The target was a LytR/AlgR family response regulator transcription factor from Bacteroidota, possibly a single domain of it.

Target sequence: MKVYILEDEINILRYIISLVENIPYLQIVGYSAEVAKAKKELPELNPDLILADIQLRDGSSFQIFEDLDIDTQIIFVTAYDQFAIDALNLGAFGYLLKPIDPTTFNQTLDKCYRKQEQFRFDKNQF

Starting nanobody, numbered sequentially along the chain: QVQLQESGGGLVQPGGSLRLSCAASGTTRRLSAMGWYRQAPGKERELVASILTSRNTKYAESVEGRFTISRDNVKNTLYLQMNSLKPEDTAMYYCRDYSSQSWGQGTQVTVSS

Backbone model:
């Protein structure tokens, strides 16, 4: 499963990368600290999953989803603030609260992977 | 600053239909994550429906199957199609742009009891 990461804090980004690298069915295809960079890269990379912080240096990550492929799953990674309520109100696959608990991370990603595999199976039957 | 203007509210009988519109101005970017909220007198504002992408939508349980959220990125307009309206749907309906955290002025929907 191809993963793209949106996070503007380098220590948190390194931690998320380490969590993803411990999951053998995941592959990091890119990351960005900026909305502008993500909007340029995502159409070419076509990830299966985006792990997105909501607030980035140059704006809200909510802006990137207007042009996304409908097959891409979204998990918000958020602090407990007013943006967390907005993430809950949006129809993303899930959310992860900072600081990220490794057990919760693994469980959430496993559920996303199983849903993605079911979606690929159904799509290939056509 | 994004400016949001709702329209399409009004008085309707139970079982009737309305289509709400929310026009965005003051921006050149396409709308992205958007939502409809409502507030009845004496109650807190509550989520009615939200849209992240064309396939990522969420509905309040009380409106699921009756309401449909949609977006037209050419017109930069958010819609709420409301069918099978009930008296408990009576509220001021607000549009929200999550990216800018902007709210519209609201449009009143009244379903006669």
């Amino acid at each position: 499963m191809k993963v793209y990461i949106l996070e503007d804090e380098i220590n948190i980004l390194r931690y998320i990368i380490s969590l993803v690298e411990n999951i053998p069915y995941l592959q990091i295809v890119g990351y960005s600290a900026e909305v502008a960079k993500a909007k340029k890269e995502l159409p070419e990379l076509n990830p299966d999953l985006i792990l997105a912080d909501i607030q980035l240096r140059d704006g809200s990550s909510f802006q990137i989803f207007e042009d996304l492929d409908i097959d891409t799953q979204i998990i918000f990674v958020t602090a407990y603030d007013q943006f967390a309520i907005d993430a809950l109100n949006l129809g993303a696959f899930g959310y992860l609260l900072k600081p990220i608990d490794p057990t919760t991370f693994n469980q959430t990603l496993d559920k996303c992977y199983r849903k993605q595999e079911q979606f690929r199976f159904d799509k290939n039957q056509f | 600053q994004v400016q949001l203007q709702e329209s399409g509210g009004g008085l309707v009988q139970p079982g009737g239909s309305l289509r709400l519109s929310c026009a965005a101005s003051g921006t050149t970017r396409r709308l992205s994550a958007m939502g409809w909220y409502r507030q009845a007198p004496g109650k807190e504002r509550e989520l009615v429906a939200s849209i992240l992408t064309s396939r990522n939508t969420k509905y309040a349980e009380s409106v699921e199957g009756r309401f449909t959220i949609s977006r037209d990125n050419v017109k930069n307009t958010l819609y709420l199609q409301m069918n099978s309206l009930k008296p408990e749907d009576t509220a001021m309906y607000y549009c929200r742009d999550y990216s800018s955290q902007s709210w519209g002025q609201g449009t009143q929907v009244t379903v006669s009891s």

Nothing was measured; all structures and effects on binding were model predictions.

The first variant, Leu31→Gly/Ser32→Arg in the binder's CDR1, had lower predicted affinity than the start. Ser32 had hydrogen-bonded to the backbone of target Phe62 and Glu66, while Leu31 only grazed Glu66. The variant could not be placed reliably, and neither edit could be singled out.

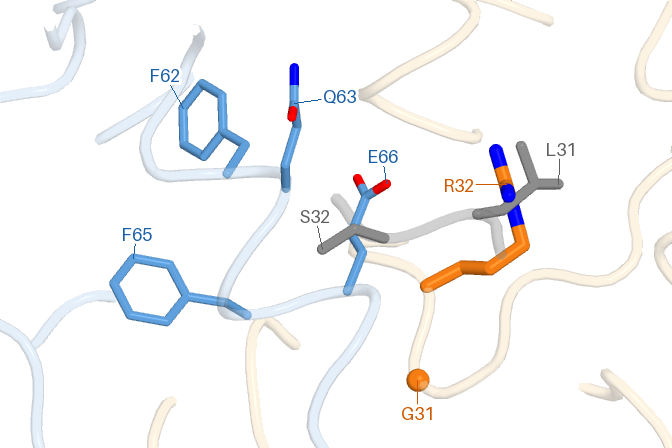
Leu31→Gly/Ser32→Arg near target Phe62 and Glu66, with old side chains gray, new ones orange and target residues blue. Only one of the repeated predictions is pictured each time, with dashes for its possible hydrogen bonds; some don't hold up in repeat predictions, and the text doesn't count them.

Asn56→Arg in CDR2 also lowered predicted affinity. Asn56 had made only marginal contact with target Gly91, and with no dependable pose for the variant, the contacts offered no explanation.

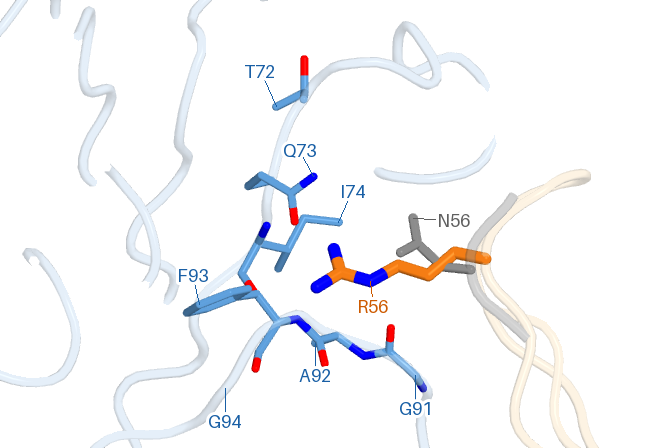
Asn56→Arg laid onto the earlier design's pose, near target Thr72, Gly91 and Phe93.

Ser32→Tyr left predicted affinity about the same, so the start remained the working design. The tyrosine gave up serine's hydrogen bonds without finding a steady partner. Elsewhere, binder Ser99 gained contact with target Phe62, while binder Arg30 lost its salt bridge to target Asp67.

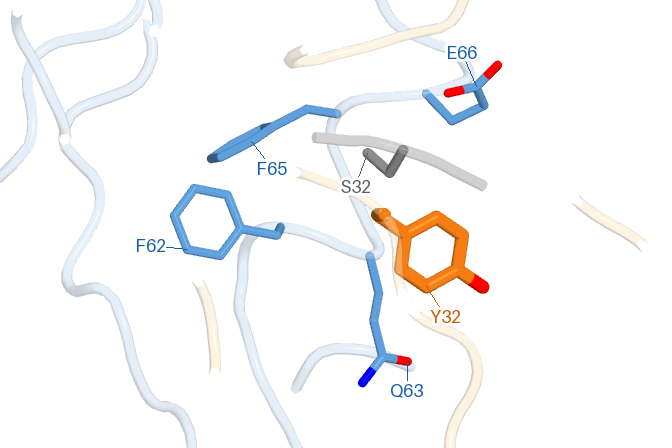
Ser32→Tyr beside target Phe62, Gln63, Phe65 and Glu66.

With Ser50→Arg in CDR2, predicted affinity was far lower. The serine had hydrogen-bonded to the backbone of target Asn89 and rested against Leu90. No reliable pose emerged, plausibly because arginine was too long for this close approach to the helix.

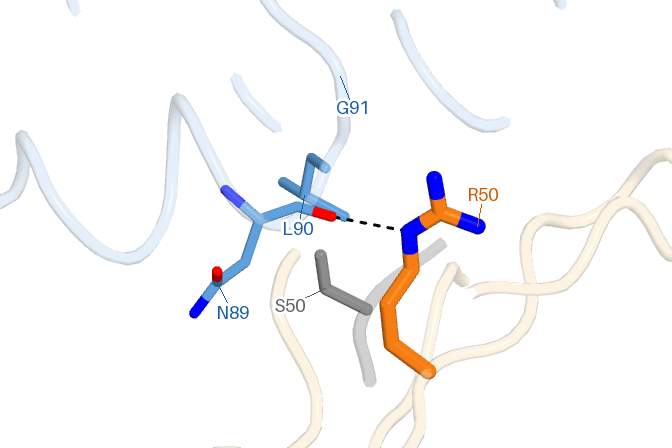
Ser50→Arg beside target Asn89, Leu90 and Gly91.

Ser32→Tyr/Thr53→Ser raised predicted affinity and became the working design. Tyr32 now lay against target Phe62 and Gln63. In CDR2, where Thr53 had only brushed target Phe65, Ser53 met target Glu66, and neighboring Ser54 gained hydrogen bonds to that glutamate. Since tyrosine alone had been neutral, the smaller residue at 53 probably helped both loops settle, though it was never tried by itself.

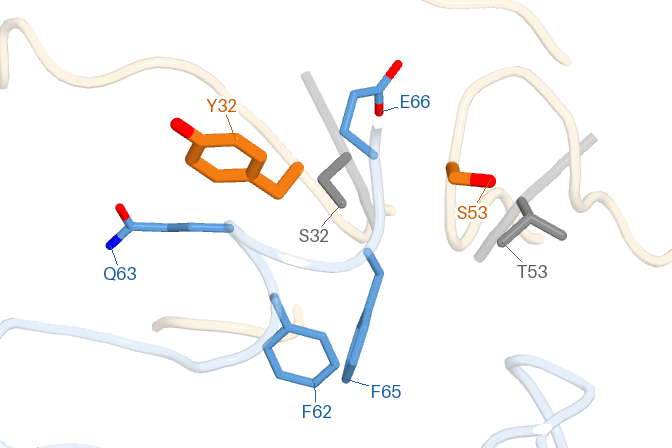
Ser32→Tyr/Thr53→Ser with target Phe62, Gln63, Phe65 and Glu66.

Ser99→Glu in CDR3 gave higher predicted affinity and was carried forward. Serine had scarcely reached target Ser60 and Phe62, whereas glutamate hydrogen-bonded to target Gln55 and Ser60 and packed against Phe62. Its extra length seemed to bring an acceptor within range of these polar loop residues. Binder Arg30 also regained its salt bridge, although Ser54 lost its bonds to target Glu66.

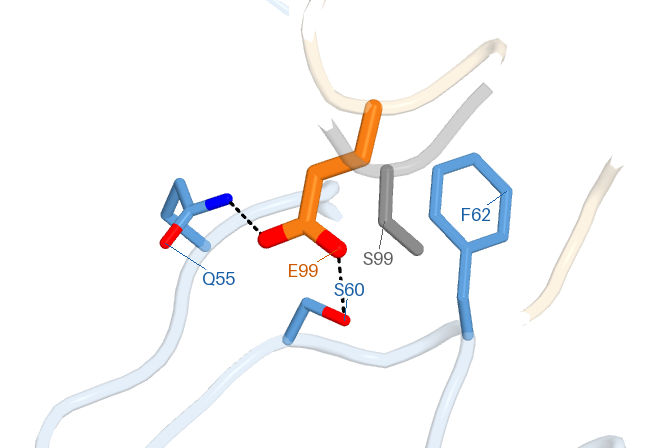
Ser99→Glu with target Gln55, Ser60 and Phe62.

Tyr98→Pro in CDR3 lowered predicted affinity. Both residues contacted target Asp86 and Leu90, but the binder lost Arg30's salt bridge and its CDR2 hydrogen bonds rearranged. Proline's smaller surface or constrained backbone may have been the cost.

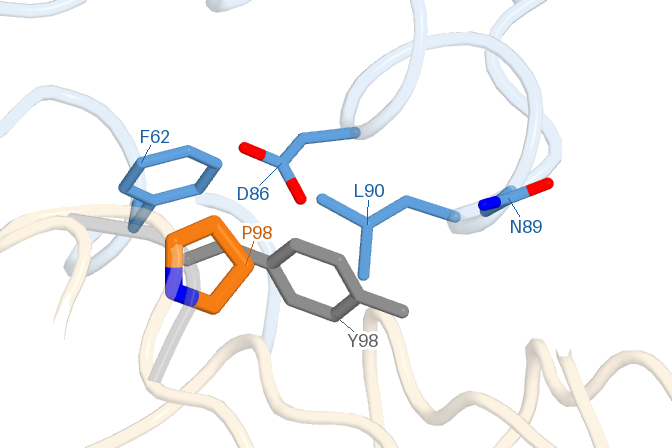
Tyr98→Pro near target Phe62, Asp86 and Leu90.

For Ala33→Val/Glu99→His, predicted affinity fell far below that of the working design. Valine kept the CDR1 alanine's contacts with target Phe62 and Leu90. Histidine stayed against Phe62 but lacked the hydrogen bonds to target Gln55 and Ser60. Either that loss or crowding by valine could have contributed.

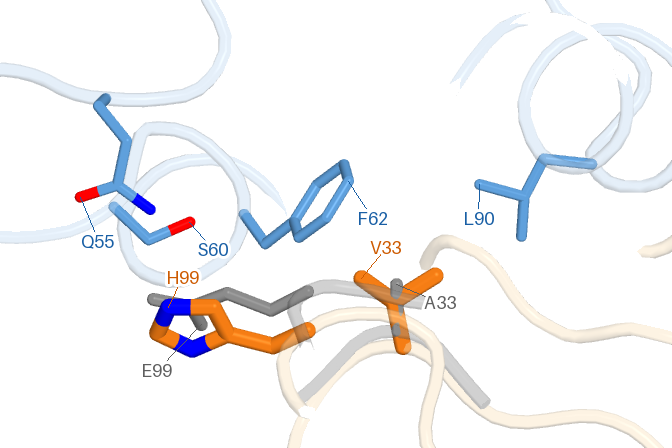
Ala33→Val/Glu99→His with target Gln55, Ser60, Phe62 and Leu90.

Asn56→Tyr/Glu99→Tyr likewise gave far lower predicted affinity. The binder shifted, with Tyr56 lying against target Ala92 and Phe93, and Tyr99 touching target Gln55 without glutamate's hydrogen bonds. Binder Tyr32, Ala33 and Tyr37 lost their respective interactions with target Phe62, Leu90 and Asn89. The new packing apparently did not compensate.

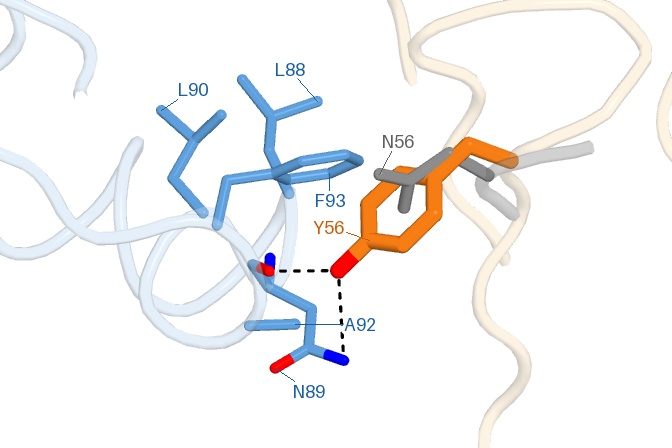
Asn56→Tyr near target Ala92 and Phe93, with the old binder laid onto the new pose.

Ser50→Gly/Ile51→Pro sharply lowered predicted affinity, and no trustworthy pose was found. Glycine removed the hydroxyl from a position that had bonded to target Asn89. Ile51 had hardly touched target Leu90, but proline there could have distorted the start of CDR2. The two effects were not separated.

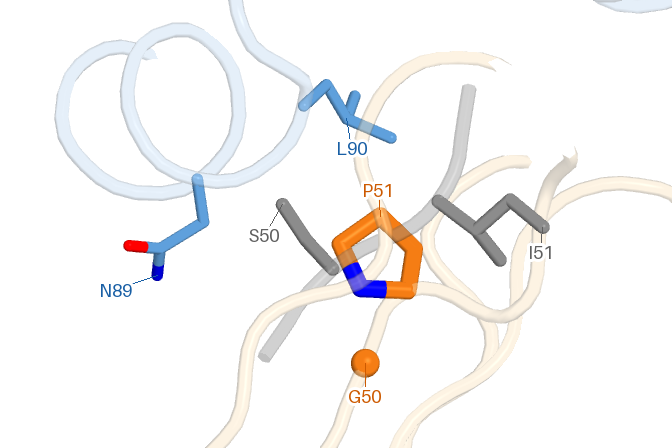
Ser50→Gly/Ile51→Pro beside target Asn89 and Leu90.

Asn56→Glu made predicted affinity much lower. In the working design, Asn56 sat loosely beside target Ile70, Asp71, Thr72 and Leu90. Repulsion from this acidic loop, which also carried Asp69, was a reasonable inference, though there was no reliable pose to support it.

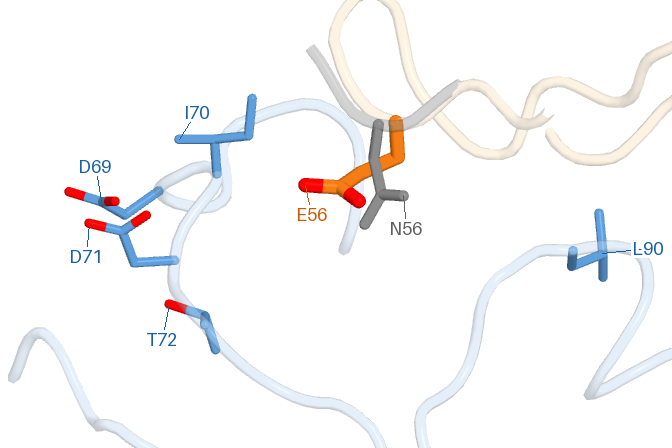
Asn56→Glu near target Asp69, Ile70, Asp71 and Thr72.

Ala33→Gly brought a large drop in predicted affinity. Without the methyl group, packing against target Phe62 and Leu90 dwindled to a graze, and binder Arg71 lost a salt bridge to target Glu66. Alanine appeared to fill a small but important hydrophobic space.

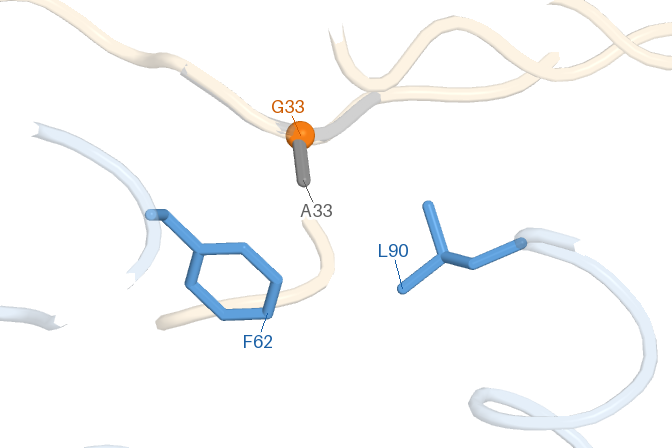
Ala33→Gly with target Phe62 and Leu90.

Asn56→Arg, tried again on the current background, raised predicted affinity and joined the working design. In place of asparagine's loose contacts, arginine hydrogen-bonded to the backbone of target Asp69 and Thr72 and lay against Ile70. Binder Ser54 recovered its bonds to target Glu66, while Arg30's salt bridge disappeared. A long, positive donor suited this acidic loop, but given the edit's earlier result, the intervening edits had probably positioned CDR2 to use it.

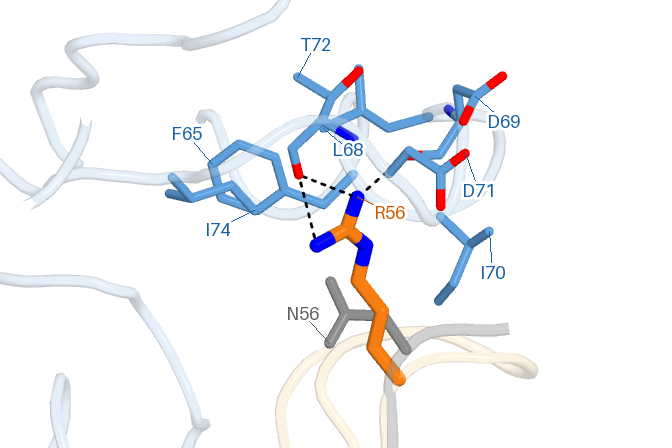
Asn56→Arg with target Asp69, Ile70, Asp71 and Thr72.

The reversion Glu99→Ser left predicted affinity far lower. Serine still hydrogen-bonded to target Ser60 but no longer packed against Ser60 or Phe62. Glutamate's value therefore seemed to include its reach and packing, and perhaps its charge.

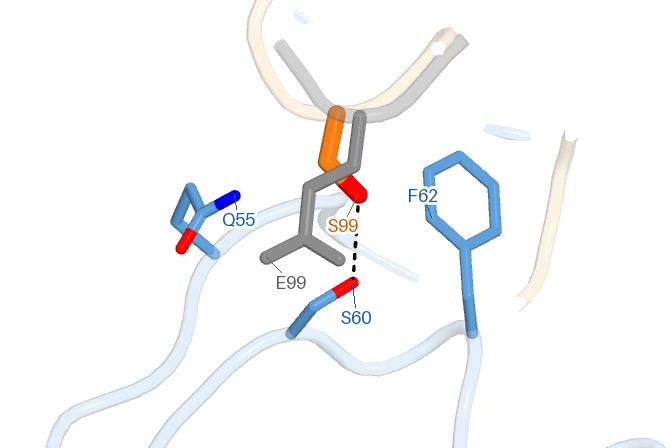
Glu99→Ser beside target Gln55, Ser60 and Phe62.

After Ser54→Arg, predicted affinity was essentially unchanged, and the edit was not kept. The backbone hydrogen bond to target Glu66 persisted, and a salt bridge replaced serine's other bond to it. Binder Arg55 lost contact with target Ile70, possibly offsetting any gain.

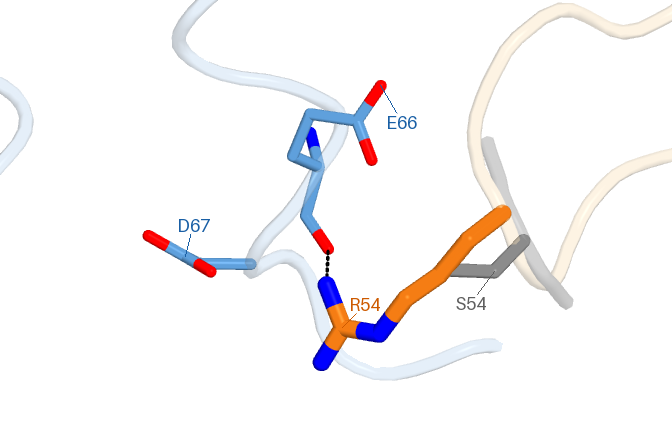
Ser54→Arg beside target Glu66 and Asp67.

Tyr98→Pro/Gln101→Leu had much lower predicted affinity. Pro98 added contact with target Phe83, and Leu101 packed against target Gln82 and Phe83, where glutamine had only skimmed the helix. However, binder Leu52 came away from target Leu90, and Glu99 stopped packing against target Ser60. Proline had already been unfavorable on an earlier background, and leucine's share remained unknown.

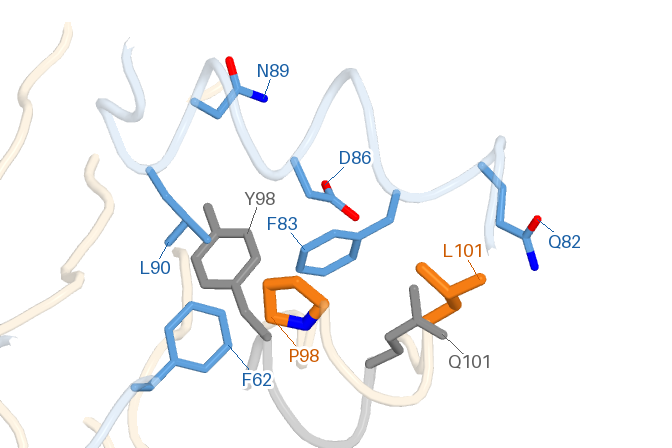
Tyr98→Pro/Gln101→Leu near target Gln82, Phe83, Asp86 and Leu90.

Lys58→Asn in CDR2 lowered predicted affinity. Lysine had hydrogen-bonded to the backbone of target Leu88 while lying along Asn89. The shorter asparagine bonded to Asn89's backbone instead and gave up that packing, and binder Glu99 lost its bond to target Ser60. Lysine's length probably mattered.

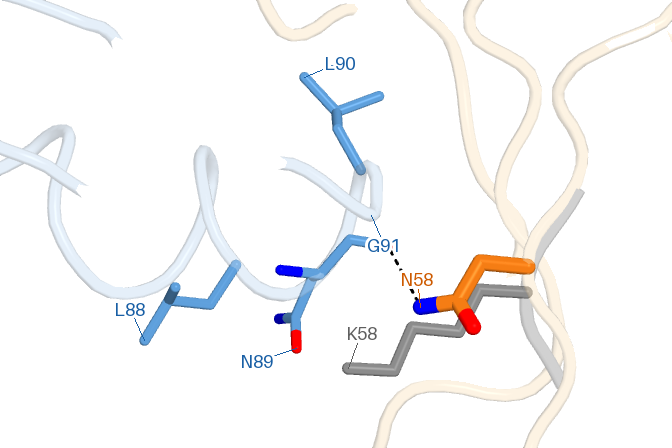
Lys58→Asn with target Leu88, Asn89 and Leu90.

With Tyr32→Lys, predicted affinity was also lower. Tyrosine had covered target Phe62, Gln63 and Glu66, whereas lysine only brushed the first two, and Glu99's bond to target Ser60 was again lost. A flexible, charged chain seemed a poor substitute for a broad ring on this helix.

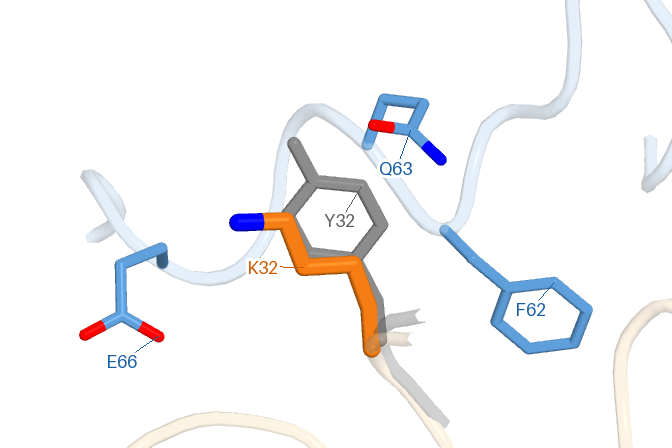
Tyr32→Lys beside target Phe62, Gln63 and Glu66.

The best design overall carried Ser32→Tyr/Thr53→Ser/Asn56→Arg/Ser99→Glu. Its predicted affinity was far higher than the start's, and its interface was modelled with confidence.

Final sequence: QVQLQESGGGLVQPGGSLRLSCAASGTTRRLYAMGWYRQAPGKERELVASILSSRRTKYAESVEGRFTISRDNVKNTLYLQMNSLKPEDTAMYYCRDYESQSWGQGTQVTVSS

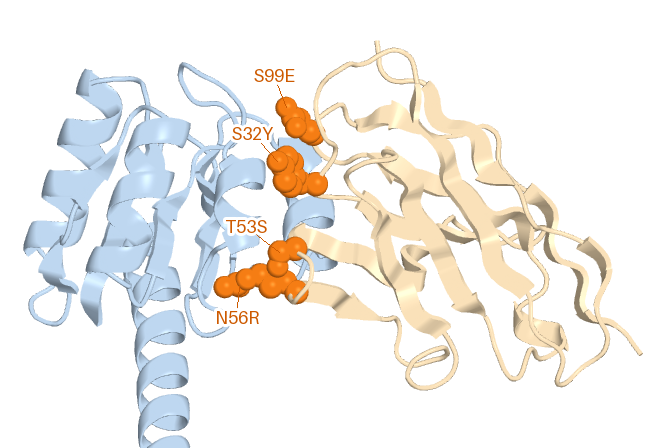
The whole final complex, with the target pale blue, the binder pale orange and side chains that differ from the start as orange spheres.

The predictions favored a binder that covered target Phe62 and Leu90 with a small Ala33, a hydrophobic Leu52 and aromatic rings at 32 and 98, with Tyr32 accompanied by Ser53. Around that patch they favored a small, hydrogen-bonding Ser50 and long polar side chains: Glu99 toward target Ser60, Lys58 toward target Leu88 and, once the other edits were present, Arg56 toward the target's Asp69–Thr72 loop. Binder position 54 accepted serine or arginine against target Glu66. Binder Tyr37, Arg71 and Arg96 bonded to target Asn89, Glu66 and Asp86 respectively, but like Leu52 they were never varied.

On the binder, the predictions disfavored glycine at 33, arginine at 50, glutamate at 56, proline at 98, lysine at 32 and shorter side chains at 58 or 99. Aromatic replacements for Glu99 also fared poorly, although they appeared only alongside other edits.